# Fitting a minibinder to a strand edge and its neighbouring helix

An exposed β-strand edge offers backbone hydrogen bonds, while the nonpolar side chains beside it need a complementary shape to shield them from water. This site on the Halobacterial output domain-containing protein posed both problems to an 82-residue minibinder.

Target sequence: MTDVDRVAVESSAERGREHRDTYDWTATSPSAGVVETVATATGRDPLALPQLYDSVETDALDSLVRASGCGLSVTFGFAGCEVTAESDGTVSVRPLGADDDAEP

Starting binder: GEEFVFVSFDDFLAPLAEIFQDVVKNGLSLEEARERMLREFPGYDPDEVAEIFEKLAKLMKVEDPELEELVREVVRELEERE

Backbone model:
């Protein structure tokens, strides 16, 4: 795992690493897409993640994100990450950099 | 520090979400929130305002009867201004 070429490509991604997946909200709930994307981004088992409803009301998340035509995004903290779910189908996950205790 | 919720709209609904979140997270007074909503939203659909605020309250797990009453008052004033 020390391929220099891979390290160089991922270095800027590692500093503010954003993992992004796209879903069809008619087939997948926003809540499910969030959990799935975070699990992939963190390398954790989805069942080992914190419960999503402790971070956000999942029924409301699903309803708001599925509201088509609004250009809506919801950003929240979950599992140590900043997660953004968008009405267009996008889920983005990145570590909490500014709100993480990385700033002494 | 990890538990936060922000809602962003890419359109003219963004100020509604910002005011709601300022009340919940940043200590904006209910009276100032009312004034901003009425000042900034003369062209909004009252039903859409009501629906967005209700969903935002659920999303952020806010159960504040005073805020819910404020939203209802604002919606009624917008309806009267149409």
């Amino acid at each position: 795992m020390t391929d220099v070429d891979r390290v160089a490509v991922e270095s800027s991604a590692e500093r503010g690493r954003e993992h992004r997946d796209t879903y069809d909200w008619t087939a997948t709930s926003p809540s499910a897409g969030v959990v799935e994307t975070v699990a992939t981004a963190t390398g954790r088992d989805p069942l080992a993640l914190p419960q999503l409803y402790d971070s956000v009301e999942t029924d409301a998340l699903d309803s708001l994100v599925r509201a088509s035509g609004c250009g809506l995004s919801v950003t929240f903290g979950f599992a140590g990450c900043e997660v953004t779910a968008e009405s267009d189908g996008t889920v983005s996950v990145r570590p909490l950099g500014a709100d993480d205790d990385a700033e002494p | 520090g990890e538990e936060f919720v922000f809602v962003s709209f890419d359109d003219f609904l963004a100020p509604l979400a910002e005011i709601f979140q300022d009340v919940v997270k940043n200590g904006l007074s209910l009276e100032e929130a009312r004034e901003r909503m009425l000042r900034e939203f003369p062209g909004y659909d009252p039903d859409e305002v009501a629906e967005i605020f209700e969903k935002l309250a659920k999303l952020m797990k806010v159960e504040d009867p005073e805020l819910e009453e404020l939203v209802r008052e604002v919606v009624r004033e917008l309806e009267e201004r149409e």

All structures and effects on binding were computed by a predictive model, and none was measured.

Initially, the binder's first strand and the following loop paired with target Gly71, Ser73, Thr75 and Gly77. Its third helix lay against target Ala60, Leu61 and Leu64. Each mutant was made from the incumbent, the best design so far, and compared with it.

## F9V, D10N and L59T

The predicted consequence of F9V, D10N and L59T was a loss in binding. Binder Leu59 had nestled among target Val56, Ala60, Leu61, Leu64 and Val74, while binder Phe9 and Asp10 met target Leu72 and Gly71. The mutant could not be placed reliably, but smaller side chains at 9 and 59 plausibly buried less nonpolar surface.

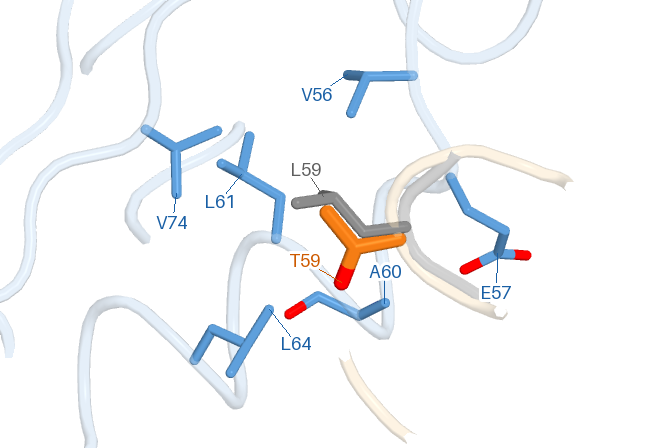
L59T laid onto the earlier pose, with the old side chain gray, the new one orange and target residues, including Val56, Leu61 and Leu64, blue. Here and below, any dashes link polar atoms that lie close in one sampled model; the discussion ignores those that don't recur across predictions.

## V7L, L59Y and K61W

Put simply, V7L, L59Y and K61W made the modelled binder stick less tightly. Binder Val7 had touched target Leu72 and Val74, and binder Lys61 had hydrogen-bonded to the target's Tyr53 backbone. No dependable arrangement emerged, so crowding by the new aromatic rings is only an inference.

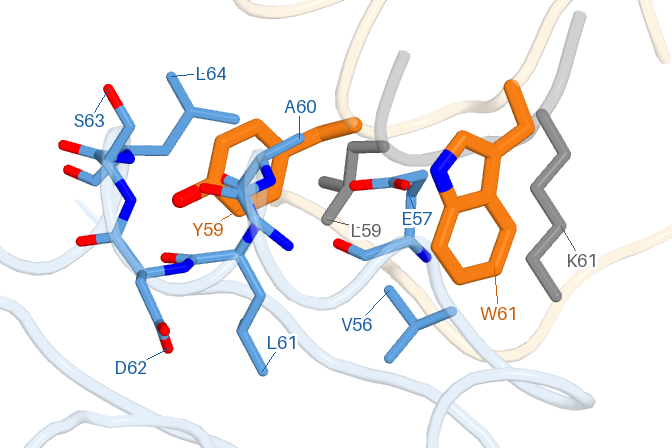
L59Y and K61W overlaid on the earlier pose, near target Val56, Glu57, Ala60 and Leu64.

## F4Y, F9L and K55M

Predicted affinity following F4Y, F9L and K55M turned out lower. Binder Phe4 had rested against target Thr75, Phe76, Gly77 and Leu96, where an added hydroxyl might be costly to bury. With the new geometry uncertain, the other substitutions could equally have been responsible.

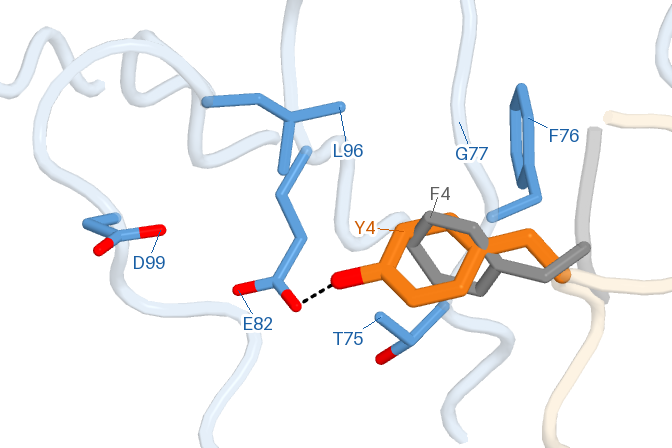
F4Y beside target Thr75, Phe76, Gly77 and Leu96.

## V5I, S8N and D10S

Compared with the incumbent, V5I, S8N and D10S produced about equivalent computed binding and were not kept. Binder Ile5 still met target Phe76. Binder Asn8 and Ser10 retained the main-chain bonds to target Ser73 and Gly71, which need no particular side chain. An extra bond from Ser10 to Gly71 brought no evident net benefit.

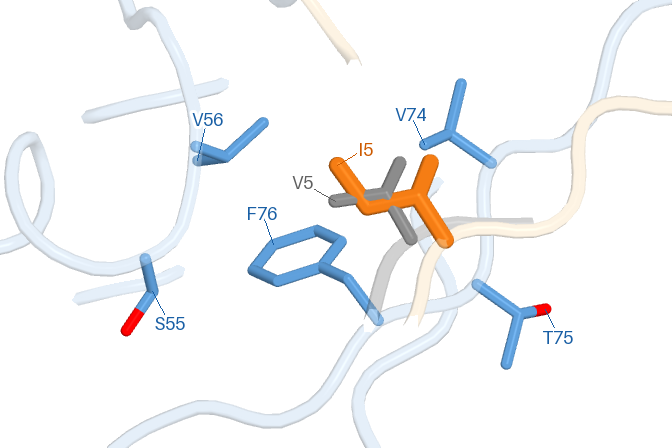
V5I near target Val56, Val74 and Phe76.

## S8H, D10S and P15G

Together, S8H, D10S and P15G were predicted to be detrimental to binding. The strand pairing at binder positions 8 and 10 could no longer be assigned with confidence. Binder Pro15 had made no steady target contact, though a flexible glycine there may have destabilised the first helix.

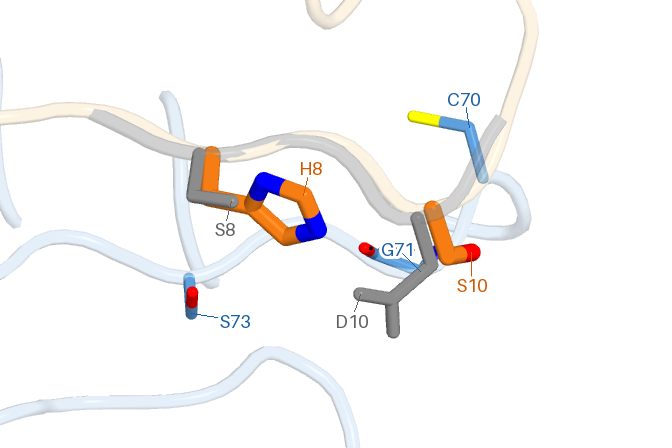
S8H and D10S with target Cys70, Gly71 and Ser73.

## F6I and L59K

The F6I and L59K mutant was expected to bind less avidly than the incumbent. Binder Phe6 had bonded to target Thr75 through its backbone, which isoleucine could also do. No trustworthy complex emerged, but a charge in the nonpolar seat of binder Leu59 seemed the likelier problem.

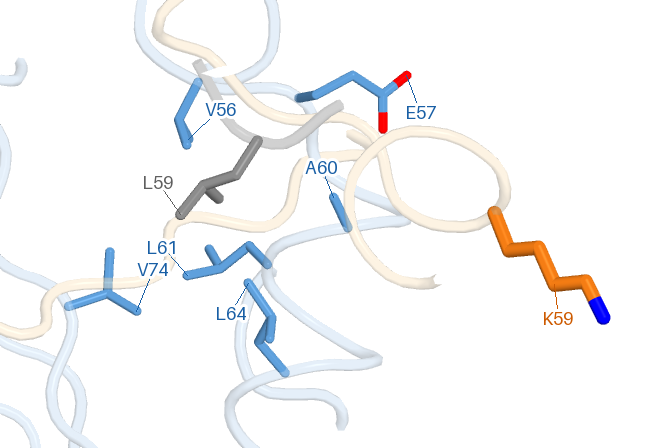
L59K superimposed on the earlier pose, among target Val56, Leu61, Leu64 and Val74.

## F9M, L13Y and K55L

For F9M, L13Y and K55L, the computed result was a gain in binding, and this mutant became the incumbent. Binder Lys55 had touched only target Leu64, whereas leucine also reached Ala60 and Ser63. Binder Met9 kept target Leu72 and added Cys70, while binder Tyr13 made no steady contact. Broader nonpolar coverage probably helped, although no substitution was isolated.

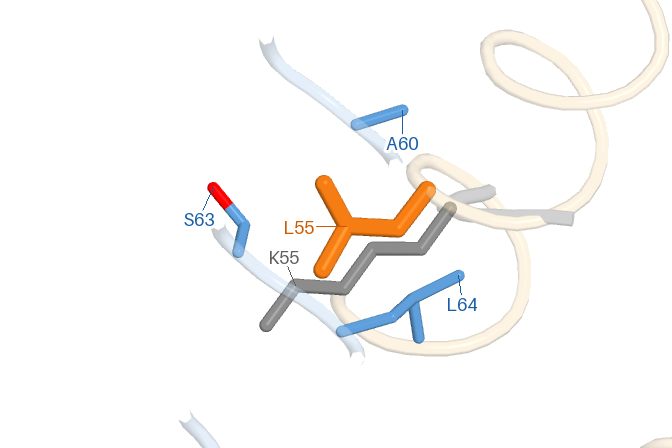
K55L against target Ala60, Ser63 and Leu64.

## V5Q, F6L and D11Q

V5Q, F6L and D11Q were predicted to make the binder stick far less tightly. Binder Val5 had grazed target Val56, Val74 and Phe76, and binder Asp11 had contacted target Cys70. Polar glutamine may have suited position 5 poorly, but the complex was too uncertain to tell.

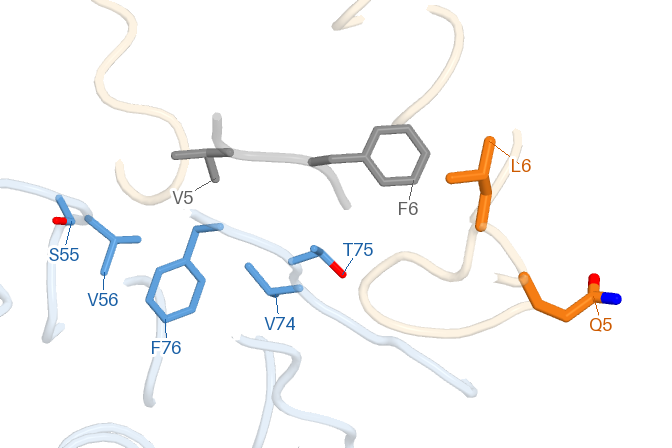
V5Q and F6L laid onto the earlier pose, near target Val56, Thr75 and Phe76.

## D10E and L55F

Modelled affinity after D10E and L55F came out lower. Binder Glu10 preserved the backbone bond to target Gly71. However, binder Phe55 lost target Ala60, and binder Leu59 lost target Leu64, suggesting that the ring disturbed the fit between the helices.

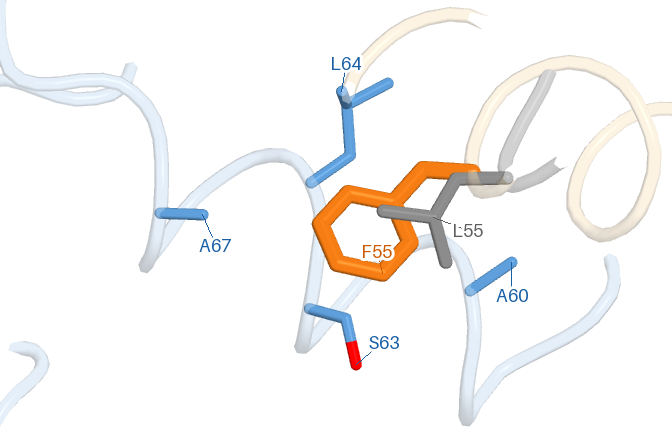
L55F with target Ala60, Ser63, Leu64 and Ala67.

## F6L, K58M and K61A

Against the incumbent, F6L, K58M and K61A produced looser predicted binding. Binder Leu6 kept its backbone bond to target Thr75, and binder position 58 remained peripheral. The clearest change was at binder position 61, where alanine gave up the hydrogen bond to target Tyr53 and the contacts with Val56 and Glu57, probably for lack of reach.

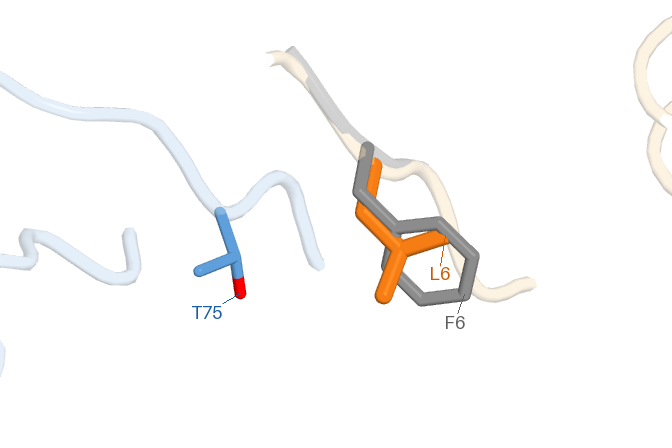
F6L beside target Thr75.

## V5A and Y13F

Applied to this binder, V5A and Y13F were predicted to impair binding. Binder Ala5 still brushed target Thr75 and Phe76 but no longer Ser55, Val56 or Val74, perhaps leaving a gap. Neither ring at binder position 13 touched the target steadily.

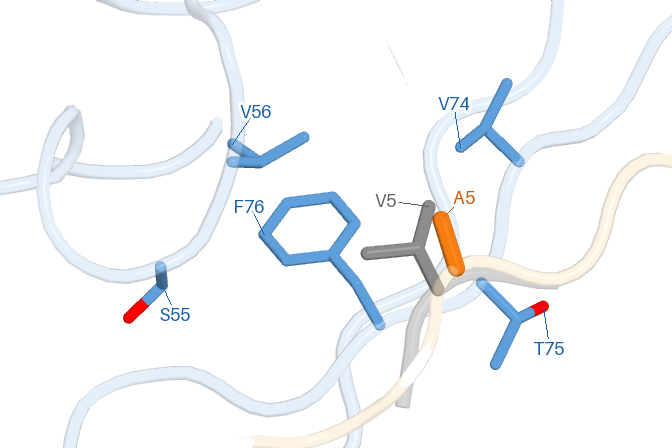
V5A near target Ser55, Val56, Val74 and Phe76.

## G1L, L56F and L59F

The G1L, L56F and L59F mutant was expected to bind far less avidly than the incumbent. Binder Gly1 had no steady target contact, but binder Leu56 and Leu59 both lay near target Leu64. Two rings may have overfilled that space, although no reliable placement was found to confirm it.

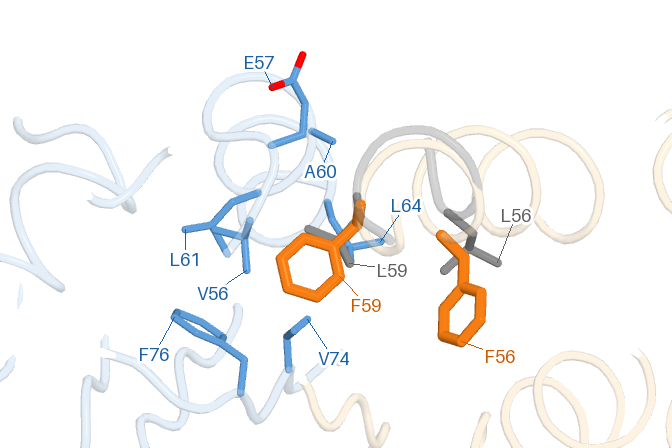
L59F and L56F among target Val56, Leu61, Leu64 and Val74.

## S8N, Y13G and E68R

S8N, Y13G and E68R brought a predicted loss in binding. The contacts did not explain it: binder Asn8 kept its bond to target Ser73, and binder positions 13 and 68 had no steady target partners before or after. Glycine may have weakened the binder's first helix.

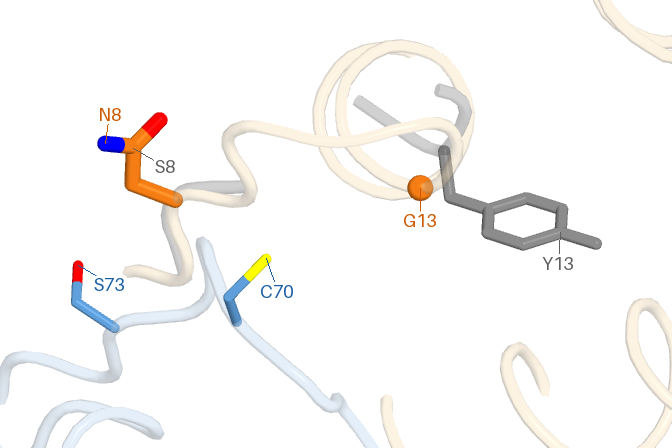
S8N and Y13G with target Cys70 and Ser73.

## S8H and F53W

S8H and F53W made the modelled binder stick more tightly, and both were carried forward. Binder His8 retained the backbone bond to target Ser73, binder Trp53 made no steady target contact, and binder Phe4 regained target Thr75. These contacts explained little, though tryptophan might have improved the binder's internal packing.

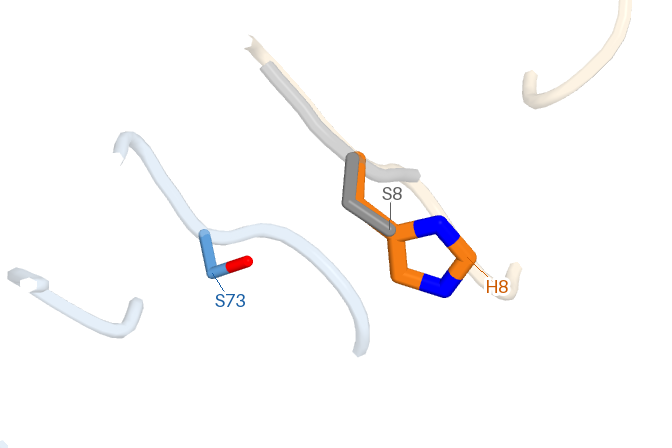
S8H beside target Ser73.

## L55Y and K61P

Computed affinity following L55Y and K61P was lower. Binder Tyr55 lost target Ala60, as phenylalanine had, and binder Pro61 lost the lysine's hold on target Tyr53, Val56 and Glu57. Binder Leu59 also parted from target Val56, so either substitution could have unseated the helix.

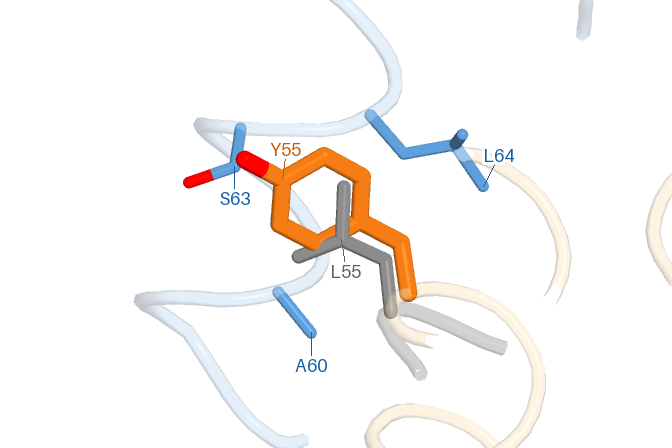
L55Y against target Ala60, Ser63 and Leu64.

## F4L and M9A

Relative to the incumbent, F4L and M9A produced much looser predicted binding. Binder Leu4 only skimmed target Thr75, Phe76 and Gly77 and no longer reached Leu96, while binder Ala9 still met target Leu72. This pointed to the loss of the broad aromatic face, without isolating it.

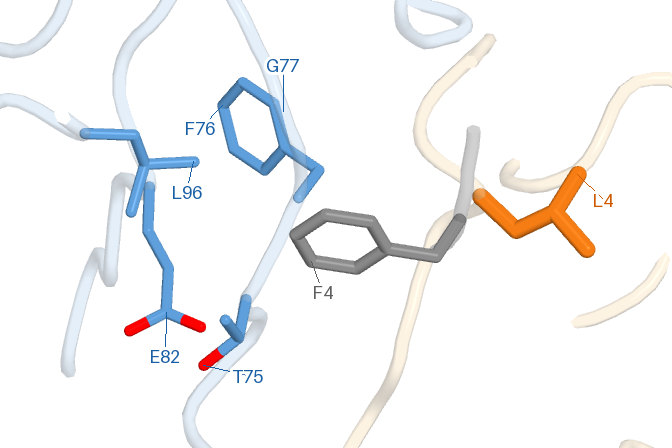
F4L with target Thr75, Phe76, Gly77 and Leu96.

## I52L, E54L and L56M

I52L, E54L and L56M were predicted to be strongly beneficial for binding, and all were kept. Binder Met56 settled against target Leu64, which leucine had only grazed, perhaps because an unbranched chain fitted more easily. Binder Leu52 came into light contact with target Leu64 and Ala67, while binder Leu54 had no steady partner.

Elsewhere, binder Tyr13 gained target Cys70, binder Leu59 recovered a backbone bond to target Glu57, and binder Val7 lost target Val74. The substitutions may therefore have jointly reseated the interface.

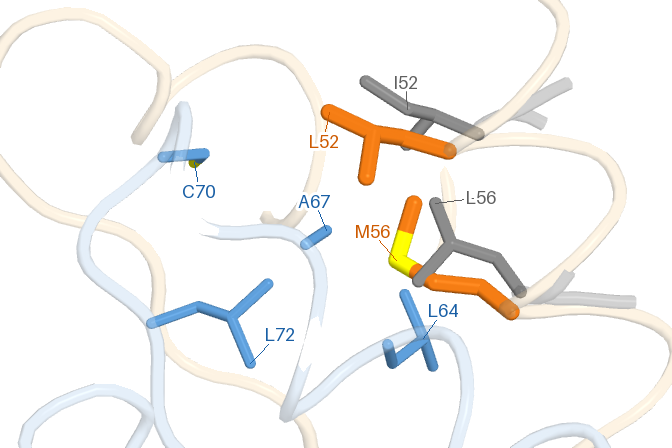
I52L and L56M near target Leu64, Ala67, Cys70 and Leu72.

## The resulting design

This last mutant was the best overall, with far better predicted binding than the start. It carried S8H, F9M, L13Y, I52L, F53W, E54L, K55L and L56M.

Final binder: GEEFVFVHMDDFYAPLAEIFQDVVKNGLSLEEARERMLREFPGYDPDEVAELWLLMAKLMKVEDPELEELVREVVRELEERE

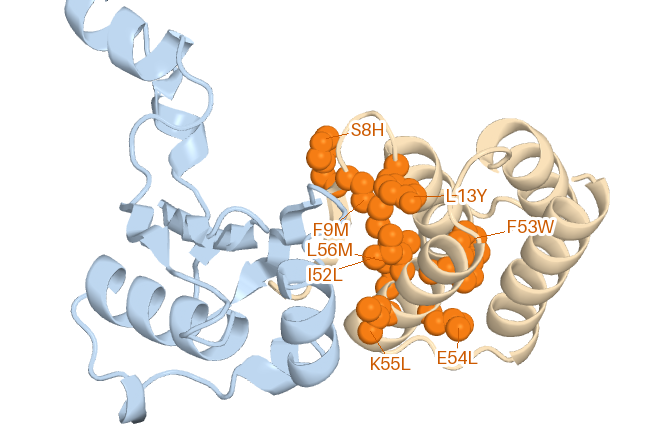
The final complex, with the target pale blue, the binder pale orange and side chains that differ from the start as orange spheres.

The predictions favor a binder that pairs its backbone at positions 4, 6, 8 and 10 with target Gly77, Thr75, Ser73 and Gly71. Around that pairing, they favor phenylalanine at binder position 4, valine or isoleucine at 5, and Met9 and Tyr13 beside target Cys70.

Against the target helix, they favor aliphatic side chains: binder Leu55 and Met56 over target Leu64, and binder Leu59 in the nonpolar patch between helix and strand. Binder Lys61 supplies the reach and the hydrogen bond to target Tyr53.

Because substitutions always came in groups, the cautions are inferences. In the binder, the predictions argue against aromatic rings at 55, 56 or 59, polar or charged residues at 59, smaller side chains at 4 or 5, replacement of Lys61, and glycine in the first helix.